# Side-chain chemistry at a nanobody interface with a cyanovirin-N domain protein

A surface that mixes oily and polar groups poses a matching problem: a binder must cover the nonpolar side chains while replacing the hydrogen bonds that the polar groups would otherwise make with water. The site examined here, on a cyanovirin-N domain-containing protein from Hypholoma sublateritium, combines exposed phenylalanines, a serine-bearing loop, charged side chains and accessible strand backbone. All structures and outcomes below are model predictions, and none is an experimental measurement.

Target sequence, possibly one domain of the protein: MLVRNTFLALVVLAYGGGAASVPGVADVVAGSTAAASSNITALKEVGLNIFGIEIGSRNQATVAWDSSLNPCSHFVPVAQPGAYECGRRFTISRQEGFTLEGCGGNMVIHQNGRLWGRCVRAIGHFACTNSATISTRLHCQQ

Starting binder, a 114-residue nanobody: QVQLVESGGGLVQVGGSLRLSCVVSGSTGKSPRIGWYRQAPGKRREMVADIKNPRFLIYAGSVKGRFTISRDNAKKTSYLQMNNVKPEDTGVYYCRLIKTRTYWGQGTQVTVSS

Numbering is sequential along each chain and follows no antibody scheme. In the starting model, the binder's CDR2 lies against the target strand carrying Ile123 and Phe126. CDR1 and CDR3 meet target Ser68, while framework and CDR3 side chains gather around target Phe51.

All mutations are in the binder. Each mutant is built from and compared with the working design, the best sequence up to that point, which is initially the starting nanobody.

## 1. Positions 52 and 58

With asparagine in place of Lys52 and serine in place of Ile58, both in CDR2, computed binding goes down sharply. In the working design, Lys52 forms a salt bridge with target Glu54 and a hydrogen bond to the backbone of target Ser67, while Ile58 rests on target Phe126 and Thr136. The mutant has no reliable pose, so its contacts are unknown. Losing the charge or the nonpolar bulk could each be costly.

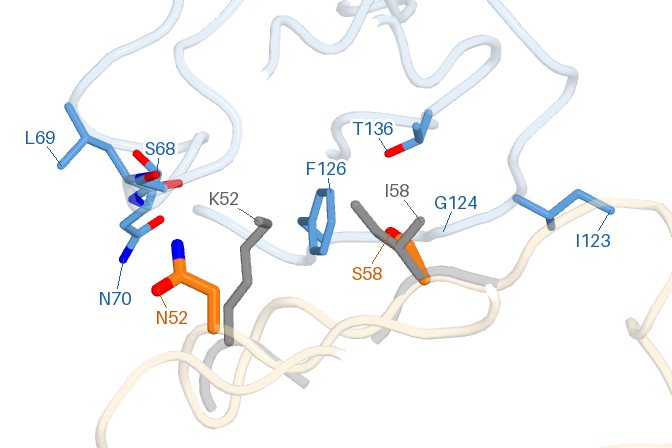
Asparagine in place of Lys52 and serine in place of Ile58, overlaid on the earlier pose near target Asn70, Phe126 and Thr136, with old side chains gray, new ones orange and target residues blue. Dashes in these pictures mark polar contacts in a single prediction; the text counts only contacts that most of the models share.

## 2. Positions 52 and 102

Leucine in place of Lys52, with asparagine in place of Thr102 in CDR3, is strongly disfavored by the calculation. Again the binder cannot be placed with confidence. Thr102 has no persistent target contact to lose, so suspicion falls on position 52: a leucine side chain can neither pair with target Glu54 nor donate a hydrogen bond.

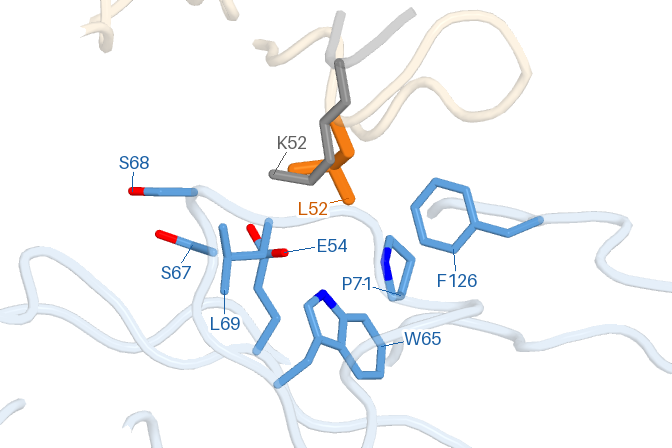
Leucine in place of Lys52, overlaid on the earlier pose near target Glu54, Ser67 and Phe126.

## 3. Positions 59 and 98

Lysine in place of Tyr59 in CDR2 and valine in place of Ile98 in CDR3 give a much poorer predicted binder. Tyr59 bonds to target Ile123 backbone to backbone, a link that lysine could in principle keep. Ile98 lies against target Ser68, and valine is one carbon smaller. Without a dependable pose for the mutant, the cause remains open.

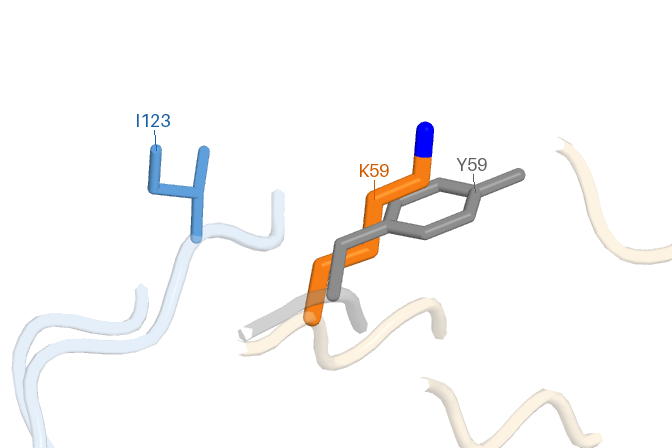
Lysine in place of Tyr59, overlaid on the earlier pose beside target Ile123.

## 4. Positions 56 and 59

Predicted affinity decreases steeply with glycine in place of Phe56 and tryptophan in place of Tyr59, both in CDR2. The Phe56 ring normally sits against target Asn70, Cys72 and Phe126. Glycine removes that surface and makes the backbone more flexible, a plausible reason why no trustworthy pose emerges. The bulkier tryptophan may also contribute.

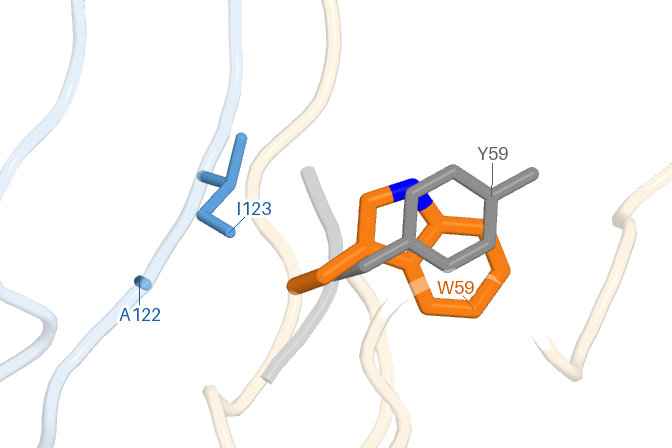
Tryptophan in place of Tyr59, overlaid on the earlier pose beside target Ala122 and Ile123.

## 5. Positions 56 and 102

The mutant with asparagine in place of Phe56 and asparagine in place of Thr102 is far inferior by the score. The binder shifts, and Asn56 keeps contact with target Phe126 but gives up Asn70 and Cys72. Asn102 only grazes target Phe51. A small polar amide seems unable to fill the space that the aromatic ring spans.

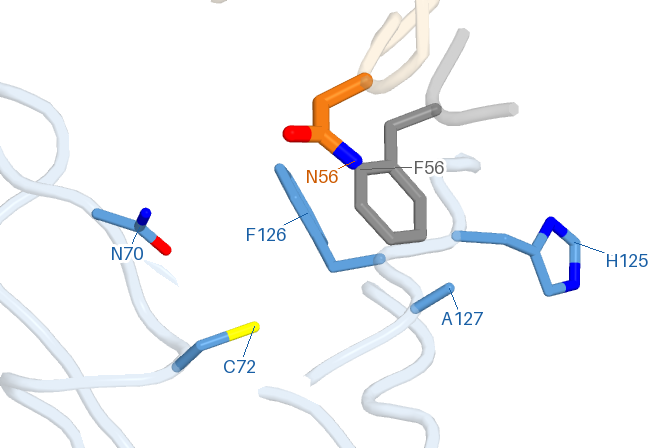
Asparagine in place of Phe56, with target Asn70, Cys72 and Phe126.

## 6. Positions 52 and 100

Valine in place of Lys52, together with glutamine in place of Thr100 in CDR3, sends computed binding far down. The model settles on no convincing pose. Thr100 has no lasting target contact, whereas short, uncharged valine cannot reproduce the bonds from Lys52 to target Glu54 and Ser67. Those bonds are the likelier loss, and the starting nanobody remains the working design.

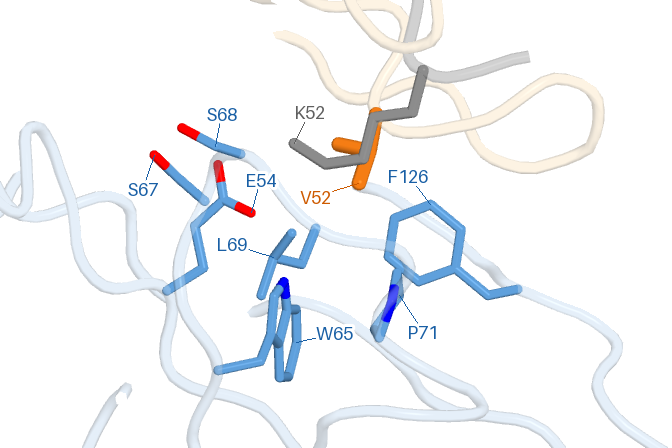
Valine in place of Lys52, overlaid on the earlier pose near target Glu54, Ser67 and Phe126.

## 7. Positions 57 and 102

With isoleucine in place of Leu57 in CDR2 and asparagine in place of Thr102, predicted affinity increases. Leu57 only brushes the target strand from Ile123 to Phe126, and Ile57 does much the same, minus His125. Asn102 lightly touches target Phe51, and the pose shifts.

These faint contacts do not explain the gain. Isoleucine branches close to the backbone and may favor an extended conformation, but neither mutation is isolated. Both enter the working design. The result also suggests that Asn102 is not the main liability in mutants 2 and 5.

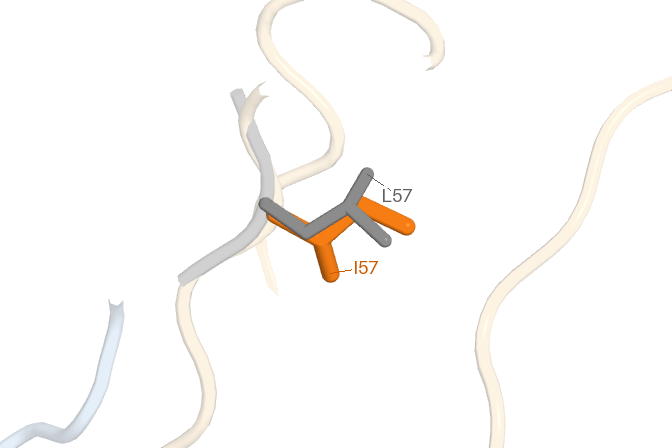
Isoleucine in place of Leu57, with no target residue close enough to be drawn.

## 8. Positions 32 and 56

Tyrosine in place of Pro32 in CDR1, combined with asparagine in place of Phe56, is heavily disfavored by the calculation. Neither residue at position 32 makes steady contact with the target. Asn56 keeps target Phe126 and gains a hydrogen bond to the Ala127 backbone, but loses Asn70 and Cys72.

As the pose shifts, binder Arg33 stops packing against target Ser68, and binder Lys52 loses its salt bridge. The new hydrogen bond apparently cannot offset these losses.

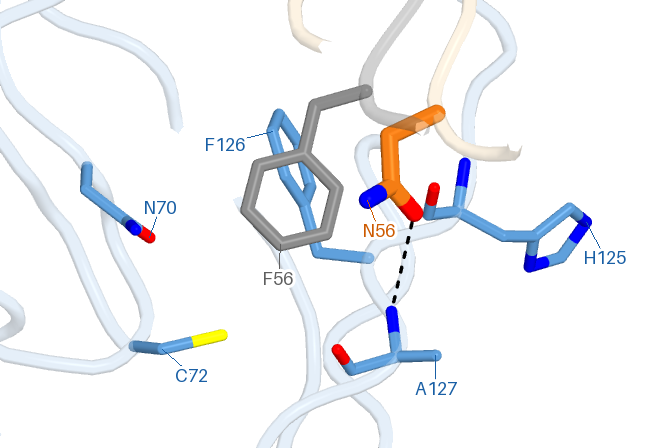
Asparagine in place of Phe56, with target Asn70, Cys72, Phe126 and Ala127.

## 9. Positions 52 and 100

Leucine in place of Lys52 and asparagine in place of Thr100 make a far poorer predicted binder. In a shifted pose, Leu52 leans on target Asn70 and Phe126, without the lysine's bonds to Glu54 and Ser67. Asn100 loses the threonine's faint touch on target Val46 and Asn49, and binder Arg33 no longer packs against target Ser68.

Binder Asp50 moves away from target Glu54, which should ease repulsion. Even so, nonpolar contact appears to be a poor exchange for the lysine's polar bonds.

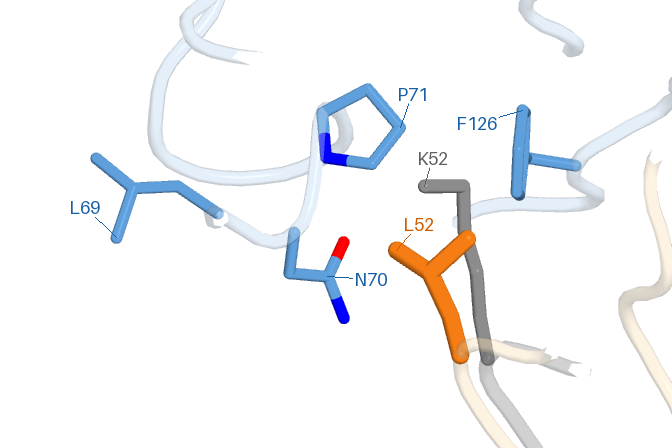
Leucine in place of Lys52, with the earlier binder overlaid on the new pose near target Asn70 and Phe126.

## 10. Positions 33 and 59

Computed binding goes down with serine in place of Arg33 in CDR1 and lysine in place of Tyr59. Arg33 hydrogen-bonds to the backbone of target Ser67 and Ser68 and packs against the latter. Ser33 makes no steady contact, probably because it is too short, while Lys59 preserves the backbone bond to target Ile123.

The pose shifts, separating binder Asp50 from target Glu54 but also binder Phe56 from target Cys72. Lost contact with the serine loop is a reasonable, though not isolated, cause.

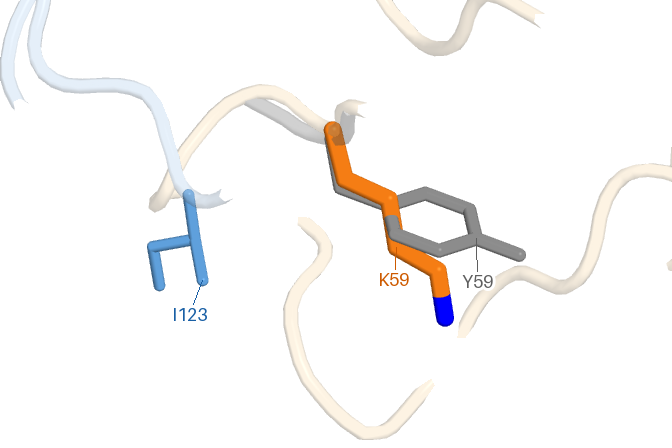
Lysine in place of Tyr59, beside target Ile123.

## 11. Positions 33 and 100

Glutamine in place of Arg33, with asparagine in place of Thr100, is superior by the score. Gln33 keeps the hydrogen bond to the target Ser67 backbone and the packing against Ser68, though not the bond to the Ser68 backbone. Asn100 has no steady target contact.

No contact is gained, so the reason is uncertain. Glutamine may reach this uncharged loop without the cost of stripping water from a charged group, although Asn100 could share the credit. Both mutations are carried forward.

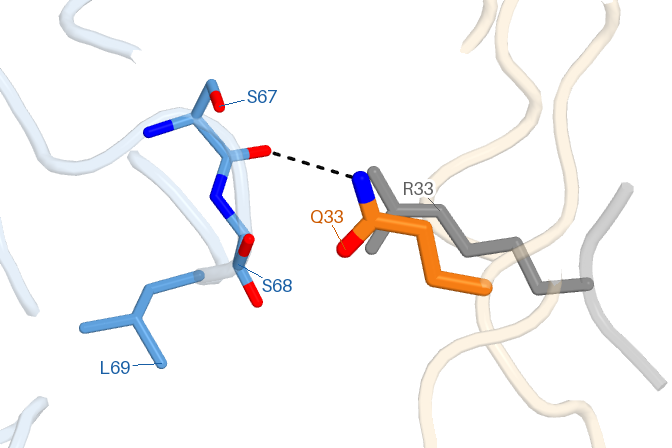
Glutamine in place of Arg33, with target Ser67, Ser68 and Leu69.

## 12. Positions 55 and 56

With threonine in place of Arg55 in CDR2 and asparagine in place of Phe56, predicted affinity decreases. Arg55 only skims target His125 in the working design, and Thr55 makes no stable contact. Asn56 again holds target Phe126 while losing Asn70 and Cys72. The drop is milder than in the earlier Asn56 mutants, but is consistent with the same need for a ring.

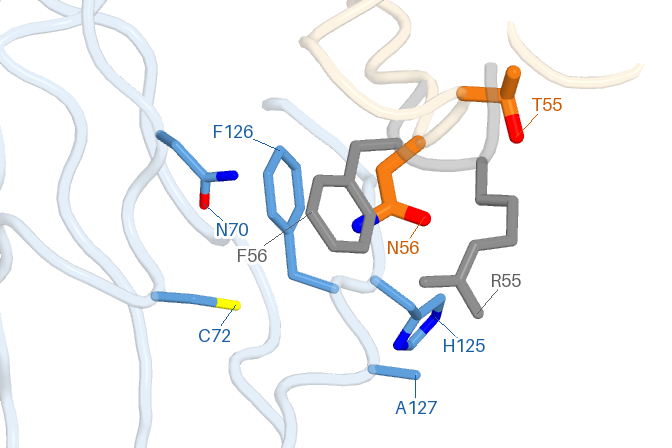
Threonine in place of Arg55 and asparagine in place of Phe56, with target Asn70, Cys72, His125 and Phe126.

## 13. Positions 59 and 96

The calculation strongly disfavors isoleucine in place of Tyr59 paired with tyrosine in place of Arg96 in CDR3. Ile59 retains the backbone bond to target Ile123. Tyr96 still lies against target Phe51 but lacks the arginine's hydrogen bond to target Ser68. The pose shifts, and binder Phe56 loses target Cys72.

Arginine's long, flexible side chain may serve both partners in a way that a rigid ring cannot. An effect of Ile59 cannot be excluded.

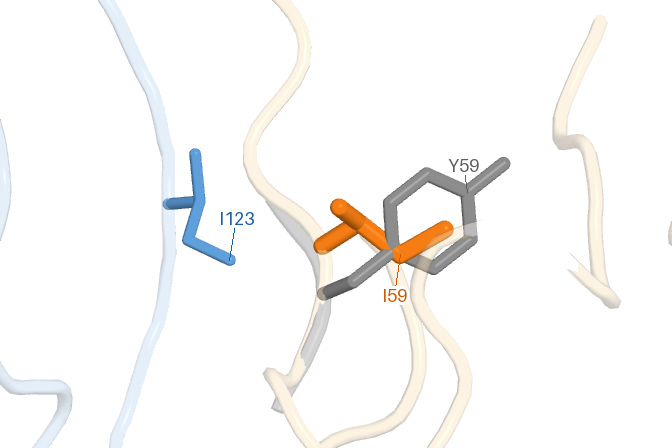
Isoleucine in place of Tyr59, beside target Ile123.

## 14. Positions 32 and 56

Tyrosine in place of Pro32 and asparagine in place of Phe56, now in the design carrying Gln33 and Asn100, are far inferior by the score. As in mutant 8, Tyr32 finds no lasting partner, and Asn56 keeps target Phe126 while trading Asn70 and Cys72 for a bond to the Ala127 backbone. This time the Lys52 salt bridge is not lost, so its rupture is probably not needed to explain the pair's cost.

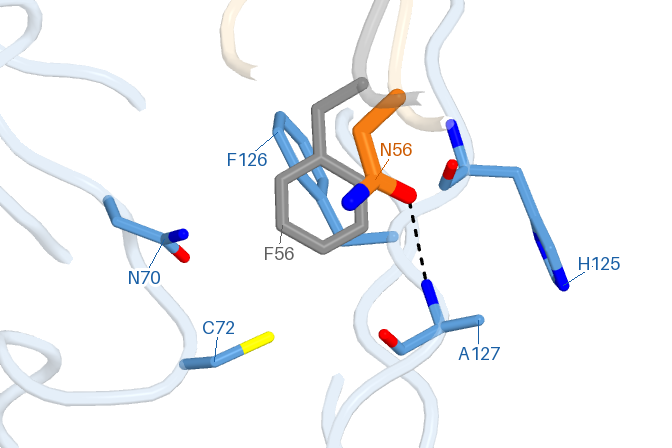
Asparagine in place of Phe56, with target Asn70, Cys72, Phe126 and Ala127.

## 15. Positions 32 and 33

Tyrosine in place of Pro32, with arginine in place of Gln33, brings computed binding sharply down. Arg33 bonds to the backbone of target Ser67 and Leu69 but does not pack against Ser68. Binder Lys52 loses its bonds to both target Glu54 and Ser67, and binder Phe56 loses target Asn70.

Tyr32 itself stays out of steady contact. Since earlier working designs accommodate arginine at position 33, the damage may arise largely because proline no longer constrains CDR1.

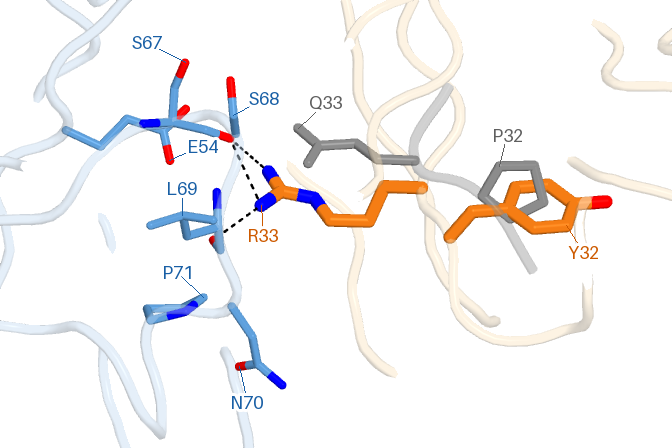
Tyrosine in place of Pro32 and arginine in place of Gln33, with target Glu54, Ser67, Ser68, Leu69 and Asn70.

## 16. Positions 33 and 55

Arginine in place of Gln33 and threonine in place of Arg55 yield a poorer predicted binder. Arg33 keeps the glutamine's contacts and adds a hydrogen bond to the target Ser68 backbone. Thr55 brushes target Phe126 as well as His125. The contacts alone do not account for the decline, which fits a preference for a neutral side chain at position 33 but could equally reflect the loss of Arg55.

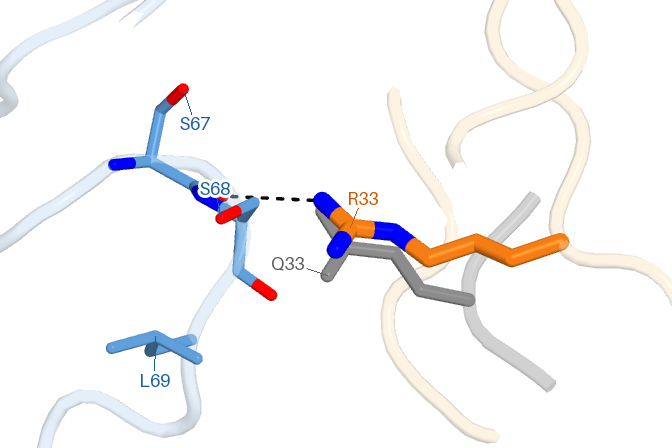
Arginine in place of Gln33, with target Ser67, Ser68 and Leu69.

## 17. Positions 33 and 56

Predicted affinity decreases greatly with alanine in place of Gln33 and asparagine in place of Phe56. Ala33 loses the hydrogen bond to target Ser67 and the contact with Ser68, Asn56 is left with only target Phe126, and the binder shifts. Both mutations withdraw contacts from the target stretch between Ser67 and Cys72, so their costs may compound.

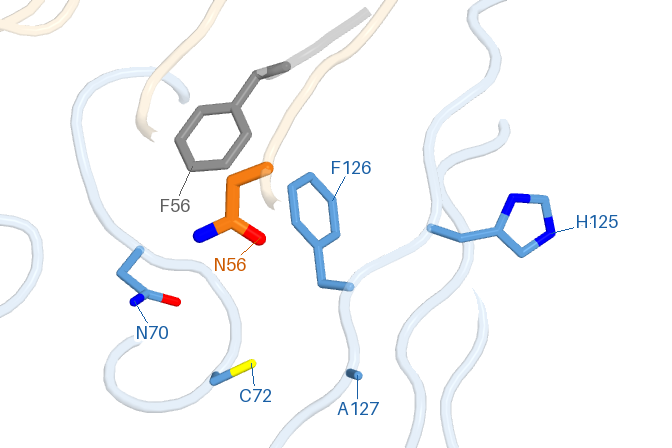
Asparagine in place of Phe56, with target Asn70, Cys72 and Phe126.

## 18. Positions 33 and 58

The mutant with arginine in place of Gln33 and valine in place of Ile58 is inferior by the score. Arg33 again bonds to the backbone of target Ser67 and Ser68. Val58 stays against target Phe126 but no longer reaches Thr136. Isoleucine's extra carbon may be needed to span both residues, although the restored arginine could also explain the decline.

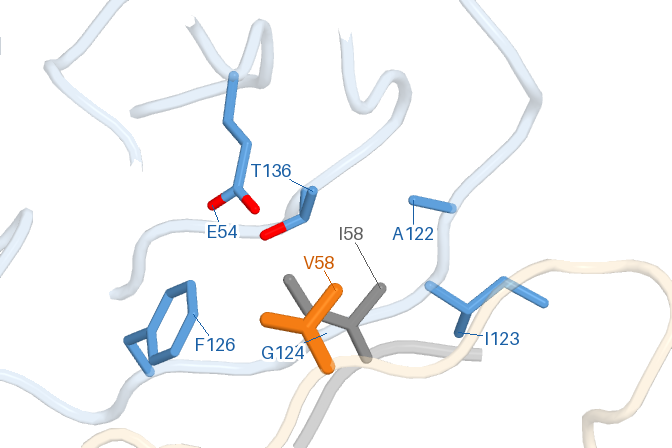
Valine in place of Ile58, with target Ile123, Phe126 and Thr136.

## The resulting design

Mutant 11 is the best overall. It carries glutamine in place of Arg33, isoleucine in place of Leu57, asparagine in place of Thr100 and asparagine in place of Thr102. It is a far better predicted binder than the starting nanobody, and its interface is modelled with confidence.

Final sequence: QVQLVESGGGLVQVGGSLRLSCVVSGSTGKSPQIGWYRQAPGKRREMVADIKNPRFIIYAGSVKGRFTISRDNAKKTSYLQMNNVKPEDTGVYYCRLIKNRNYWGQGTQVTVSS

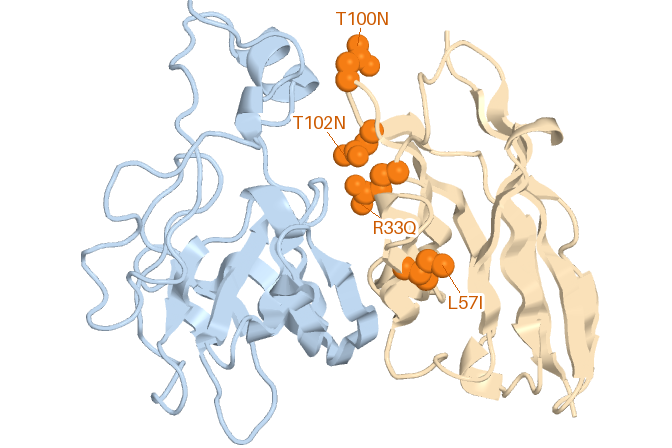
The final complex, with the target pale blue, the binder pale orange and the side chains that differ from the start as orange spheres.

## What the predictions favor at this site

Because mutations come in pairs, each preference is an inference. In the binder's CDR2, the predictions favor a long, positive side chain at position 52, where lysine links target Glu54 to the Ser67 backbone. They also favor an aromatic ring at 56, spanning target Asn70, Cys72 and Phe126, and isoleucine at 58, reaching Phe126 and Thr136.

At the target's serine loop, binder position 33 appears to need a long hydrogen-bond donor, with neutral glutamine tentatively preferred to arginine. Binder Arg96 and Ile98 add contacts with Ser68. Binder Tyr59 and Gly61 bond through their backbones to target Ile123 and Arg121, and no mutant replacing Tyr59 is favored.

Binder Tyr37, Arg96 and Trp104 cover target Phe51. The framework contacts, including those of Arg45, Met47 and Lys64, remain untested, as do the like-charge pairings of binder Asp50 with target Glu54 and binder Arg44 with target Arg118.

The predictions argue against uncharged residues at binder position 52, small ones at 56 and 58, short ones at 33 and tyrosine in place of Pro32. They favor keeping the central contacts intact, with room for conservative change at peripheral positions 57, 100 and 102.